Biochemist: The target is an ester cyclase from Halobacteria: MTDTTTRSDGAELAQRLIEEVWSKGQLEVIDEIVSEDYVDYFAGEPNVRGREGLKEYVTETRESFPDFGKDIEGLVVNGDSVALRFTATGTHEGEYGGIEPTGKEISFAGSIFFHIDDGEITATYESADMLGLMEQLDAV

The starting nanobody, numbered sequentially rather than by an antibody scheme, is: DVQLQASGGGSVQAGGSLRLSCVASQNISFFFILGWYRQVPGSQRERVALIFEDYGNYAGSVEGRFTISRDNAKNSIYLQMNNLKPEDSAVYYCRAWRGISYWGQGTQVTVSS

This is the structural model for those sequences.
């Protein structure tokens, strides 16, 4: 099984994180595809560390938006790097950073850059329209 | 990993003022939402004020009397509490949030009639 390219595997890893973990809440997938040394960076700052940190981050997001999902709008691969842009959607049914549920349907755009090493995601660098989200929740 | 230290509580007469401080062990620009909560014994913590960038968001019971602010250079968030009422008596907690919550230790505020 030496015929498979890293580029093909990297795109699959990124797609699984978005579709299986974020959009379906399948936290056990994190143990398969994410490195123990993983770090998520948001807007250039470290946000979440390790597999357990990521599970907690996904869990808290999906508690706020039980139907949370990300739709991949485009994806590119170059070597050990994957980049994608997405639209996130959900219904605000739980507390979010101190904001009580509003019942509003939300939609916002973002992008993620992935670093892949040894068949696992080792870092994600996220940016998203968080002001747009807060405006939709009437929090600004 | 992230530690928050709240201070500035104390006893004050109704109509008085206090300023709470919360110092983070890490750069506060890291967090998406910073906030203050309060709790009386036997009740759940309730939101008092949140700050997202420079936008403040307040519980109705404190709006116009309390102001949340931050000073990134000092890794600190503040709650200026004016025109205090006995019902404002509680333990106050700071929170830093970016998908995951980090809570400070509480600081007691006591407002006497």
């Amino acid at each position: 099984m030496t015929d498979t390219t890293t580029r093909s595997d990297g795109a699959e890893l990124a797609q699984r994180l978005i579709e299986e973990v974020w959009s379906k809440g399948q936290l056990e997938v994190i143990d398969e595809i994410v490195s123990e040394d993983y770090v998520d960076y948001f807007a250039g700052e470290p946000n979440v560390r390790g597999r357990e940190g990521l599970k907690e981050y996904v869990t808290e997001t999906r508690e706020s938006f039980p139907d949370f999902g990300k739709d991949i709008e485009g994806l590119v691969v170059n070597g050990d790097s994957v980049a994608l842009r997405f639209t996130a959607t959900g219904t605000h049914e739980g507390e979010y950073g101190g904001i009580e549920p509003t019942g509003k349907e939300i939609s916002f755009a973002g992008s993620i850059f992935f670093h892949i090493d040894d068949g696992e995601i080792t870092a994600t660098y996220e940016s998203a329209d968080m002001l747009g989200l807060m405006e939709q929740l009437d929090a600004v | 990993d992230v530690q928050l230290q709240a201070s500035g509580g104390g006893s004050v007469q109704a109509g008085g003022s206090l300023r709470l401080s919360c110092v983070a062990s890490q750069n506060i620009s890291f967090f998406f939402i910073l906030g203050w909560y309060r709790q009386v014994p036997g009740s759940q913590r309730e939101r008092v004020a949140l700050i997202f960038e420079d936008y403040g968001n307040y519980a109705g019971s404190v709006e116009g009397r309390f102001t949340i602010s931050r000073d990134n250079a000092k890794n600190s968030i503040y709650l200026q509490m004016n025109n205090l009422k006995p019902e404002d008596s509680a333990v106050y907690y700071c929170r830093a949030w970016r998908g995951i919550s980090y809570w400070g230790q509480g600081t007691q505020v006591t407002v006497s009639s």

Structural biologist: All the structures and binding outcomes here are computational predictions, not measurements.

Biochemist: What does I33L/R98A do in the first round?

Structural biologist: It is predicted to be neutral, so the starting design remains the parent. In CDR1, L33 keeps target G97 and M134 and adds I99. In CDR3, A98 gives up arginine's packing and hydrogen bond with target F42 for a backbone hydrogen bond to N47. Gains and losses may offset each other.

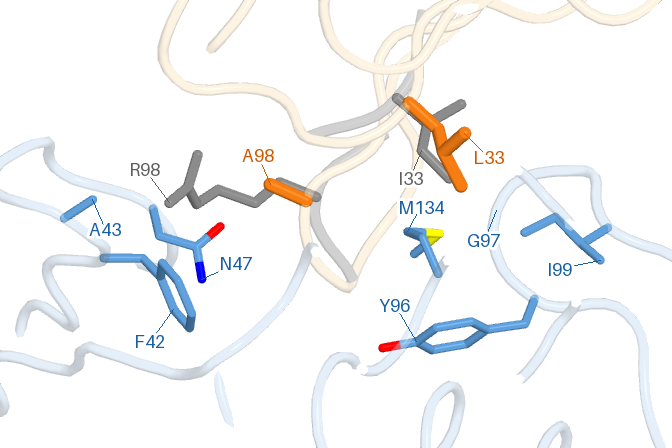
I33L/R98A near target F42, N47, G97 and M134, with old side chains gray, new ones orange and target residues blue. Dashes in these pictures mark polar contacts in a single prediction; a bond that most other predictions lack is treated as absent in the text.

Biochemist: What about F32L/R98M?

Structural biologist: Predicted binding is stronger, and this becomes the parent. Binder L32 keeps target M130 and M134 but loses Y96, while binder M98 lies against target F42 without the hydrogen bond. Flexible nonpolar side chains may suit these hydrophobic partners, though neither mutation can be credited alone.

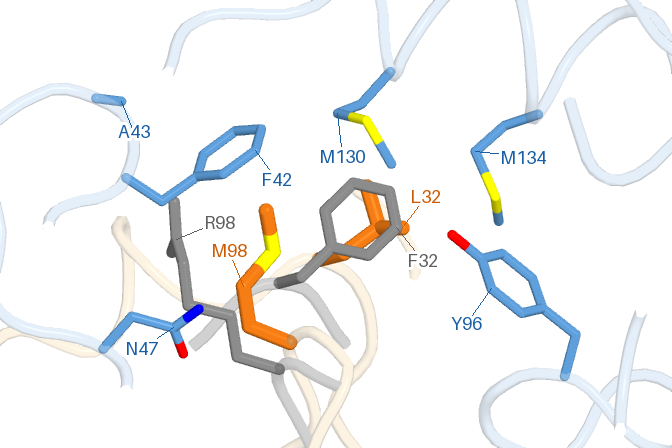
F32L/R98M with target F42, Y96, M130 and M134.

Biochemist: And L32Q on that parent?

Structural biologist: The modelled interaction gets weaker, so leucine stays. Glutamine still touches target M130 but loses M134. A polar amide is probably a poor match for two methionines.

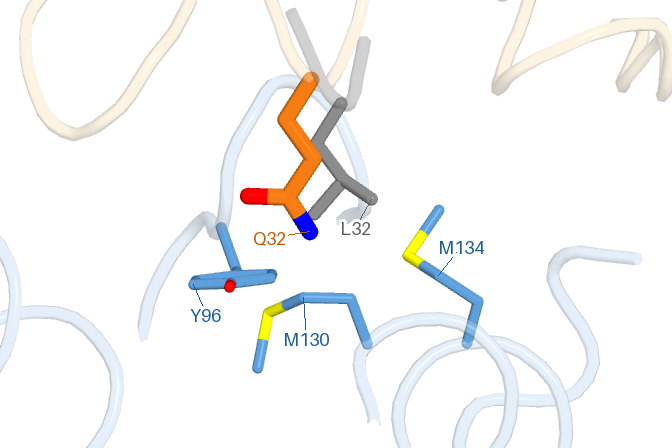
L32Q beside target Y96, M130 and M134.

Biochemist: How does G56A in CDR2 fare?

Structural biologist: Predicted binding is about the same, and the parent stands. Neither glycine nor alanine makes a lasting target contact here, which may be why the added methyl group matters little.

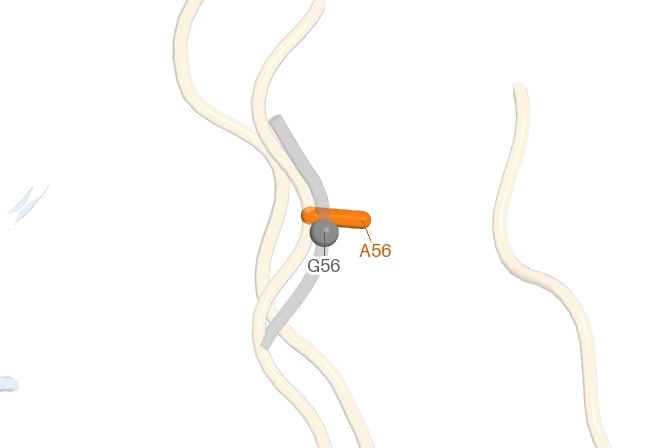
G56A, with no target residue near enough to draw.

Biochemist: What happens with F30L in CDR1?

Structural biologist: It is predicted to be neutral and is not kept. Phenylalanine touches target F42, E45 and N47, whereas leucine reaches only E45. The ring's extra contacts appear dispensable.

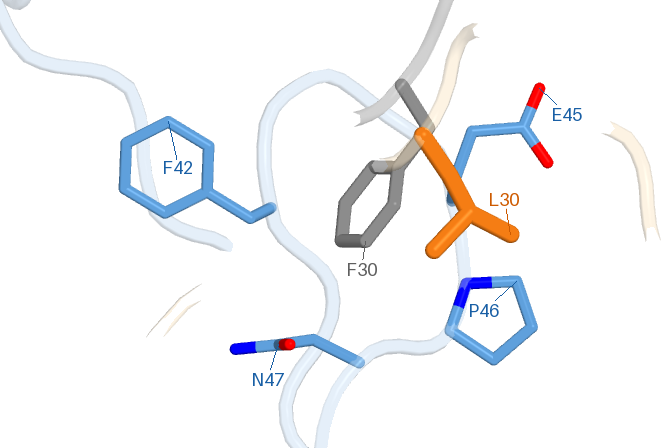
F30L against target F42, E45, P46 and N47.

Biochemist: And W97N/I100K in CDR3?

Structural biologist: The pair is predicted to destabilize the complex greatly and is dropped. Binder N97 keeps target G97 but loses tryptophan's contact with Y96. Binder K100 retains target E56 and Y57, adds V48 and forms a salt bridge to E56. That bridge may not repay the cost of making two hydrophobic positions polar.

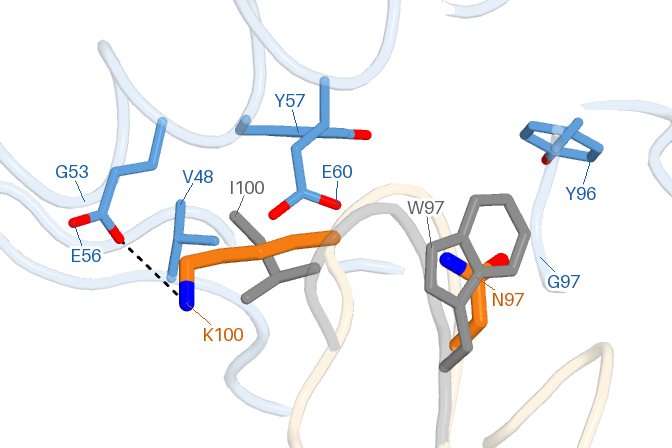
W97N/I100K with target V48, E56, Y57, Y96 and G97.

Biochemist: What does I33W do?

Structural biologist: Predicted binding is much weaker, so isoleucine stays. Tryptophan retains target G97, I99 and M134 and even adds A139, so the contacts don't explain the result. The ring may simply be too bulky.

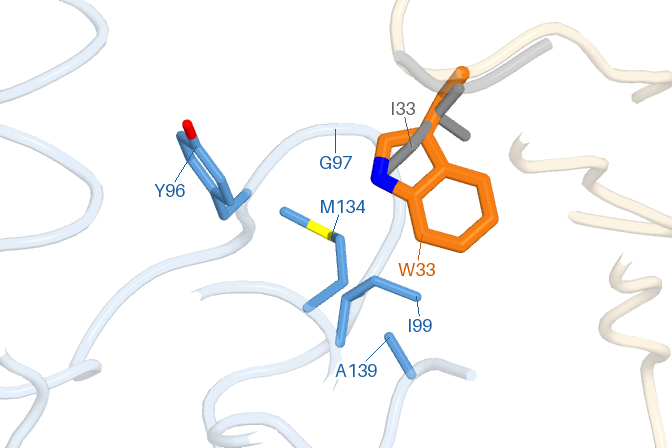
I33W among target G97, I99, M134 and A139.

Biochemist: How about I33Q/R95L?

Structural biologist: It is predicted to impair binding and is set aside. Binder Q33 gains a hydrogen bond to the backbone of target G97 but loses I99. In CDR3, L95 has no stable contact, whereas arginine touches target G97 and forms a salt bridge with E95. Losing that charge pair may matter, but this round can't separate the mutations.

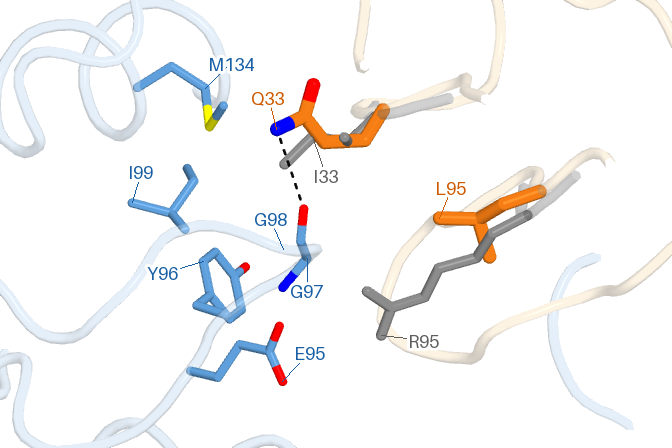
I33Q/R95L near target E95, G97, I99 and M134.

Biochemist: What comes of W97L?

Structural biologist: The modelled interaction gets stronger, giving a new parent. Leucine lets go of target G97 but, unlike the earlier asparagine, holds Y96. Binder L32 and I33 now also touch that tyrosine, and binder Y37 hydrogen-bonds to the backbone of target G98. A smaller hydrophobic residue may let its neighbours settle against this target loop.

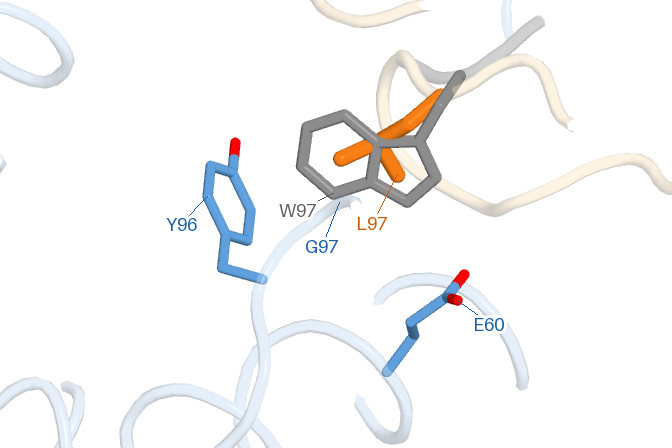
W97L with target E60, Y96 and G97.

Biochemist: And F30I/I100W?

Structural biologist: This is predicted to be strongly deleterious, and the parent is retained. There, binder F30 meets target F42, E45 and N47, and binder I100 meets target V48, E56 and Y57. The mutant cannot be placed reliably on the target, so there are no new contacts to interpret.

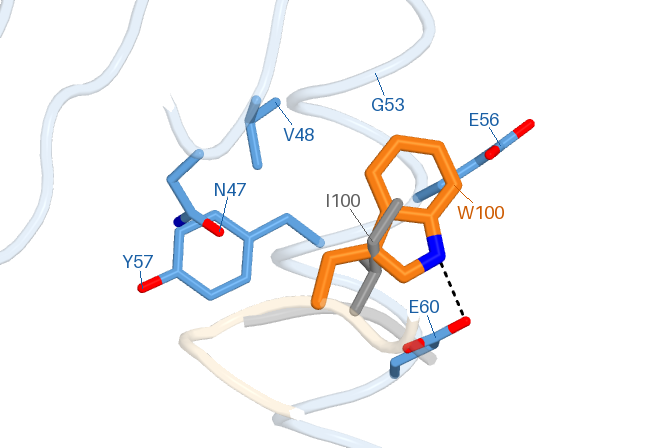
I100W near target V48, E56, Y57 and E60.

Biochemist: What about L50I in CDR2?

Structural biologist: It is predicted to improve binding and is carried forward. Both isomers rest on target G98, so the contacts offer no explanation. Branching closer to the backbone might fit better against a glycine, which has no side chain to offer.

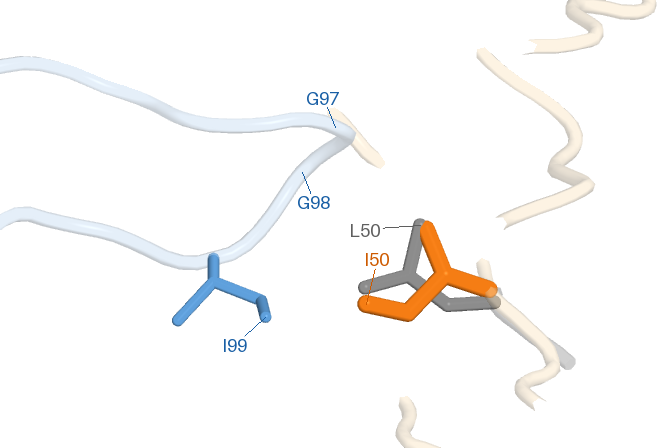
L50I beside target G97, G98 and I99.

Biochemist: How does F30K/R95K compare with that parent?

Structural biologist: The modelled interaction gets far weaker, so neither is kept. Binder K30 holds target E45 and hydrogen-bonds to the P46 backbone, but loses F42 and N47. In this parent, binder R95 forms salt bridges with target E60 and E95 and touches G97, while lysine keeps only E95. Arginine's broad charged group may span the two acids better, although either mutation could be responsible.

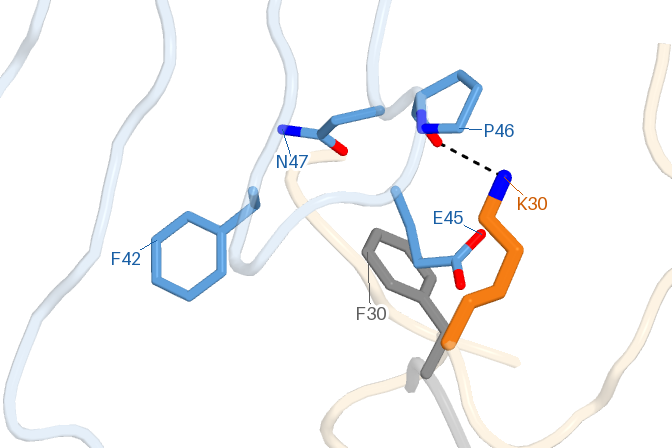
F30K against target F42, E45, P46 and N47.

Biochemist: What does R95P/S101P do?

Structural biologist: It is predicted to impair binding severely and is discarded. No trustworthy arrangement of the complex emerges, so any reason is an inference. Proline cannot reproduce binder R95's salt bridges or the side-chain hydrogen bond from binder S101 to target E60, and it may distort CDR3.

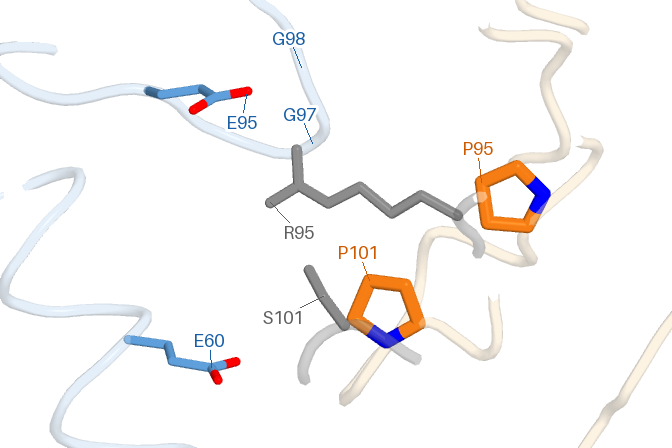
R95P/S101P with target E60, E95, G97 and G98.

Biochemist: And Y55N in CDR2?

Structural biologist: Predicted binding is essentially unchanged, so tyrosine stays. Both residues touch target V140, suggesting that this contact needs no aromatic ring.

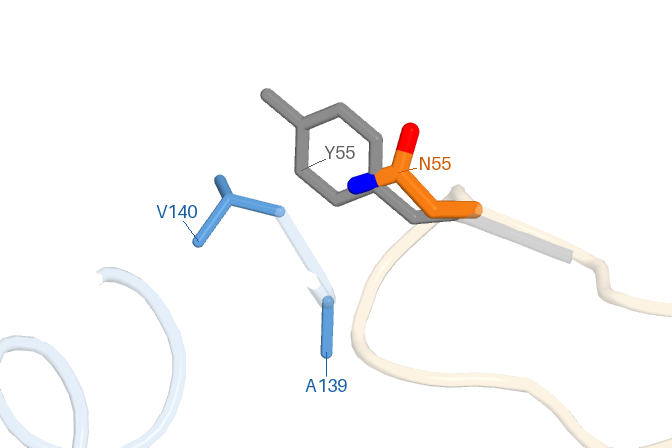
Y55N beside target A139 and V140.

Biochemist: What happens with I100V?

Structural biologist: The mutation is predicted to be neutral, leaving the parent in place. Valine is one carbon smaller but reaches the same target residues, V48, E56 and Y57, which seems to be enough.

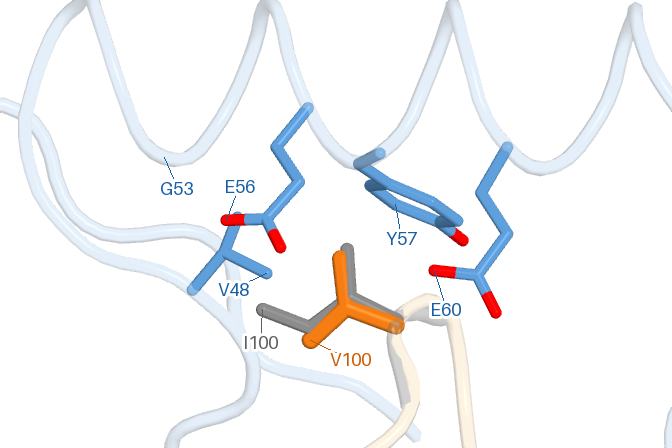
I100V among target V48, E56 and Y57.

Biochemist: Which design is best overall?

Structural biologist: The one carrying F32L/L50I/W97L/R98M, with a confidently modelled interface and far stronger predicted binding than the start: DVQLQASGGGSVQAGGSLRLSCVASQNISFFLILGWYRQVPGSQRERVAIIFEDYGNYAGSVEGRFTISRDNAKNSIYLQMNNLKPEDSAVYYCRALMGISYWGQGTQVTVSS

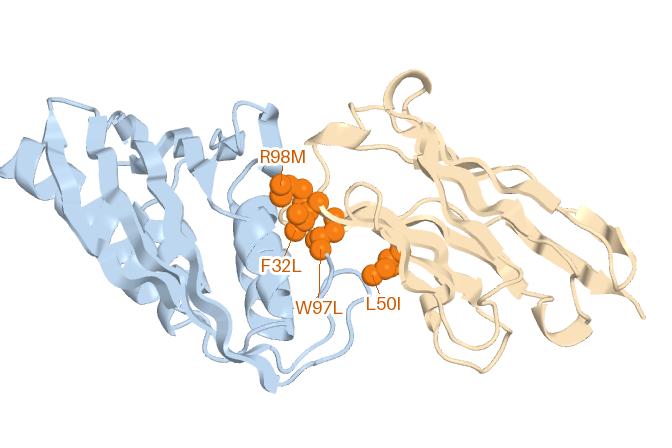
The final complex, with the target pale blue, the binder pale orange and the side chains changed by F32L/L50I/W97L/R98M as orange spheres.

Biochemist: So what does this target want from a binder?

Structural biologist: The predictions favor medium-sized nonpolar side chains. Binder L32, I33 and L97 gather around target Y96, with the first two also on M134. Binder I50 covers target G98, binder M98 meets target F42, and either isoleucine or valine at binder position 100 suits target V48, E56 and Y57.

The favored design also has polar anchors: binder R95 pairs with target E60 and E95, and binder S101 hydrogen-bonds to that same E60. There is some freedom elsewhere, since the binder tolerates leucine at 30, asparagine at 55 and alanine at 56.

The predictions argue against glutamine at binder position 32 and tryptophan at 33. On the less certain evidence of paired mutations, they also disfavor replacing R95, making 97 and 100 polar, putting lysine or isoleucine at 30 or tryptophan at 100, and introducing prolines into CDR3.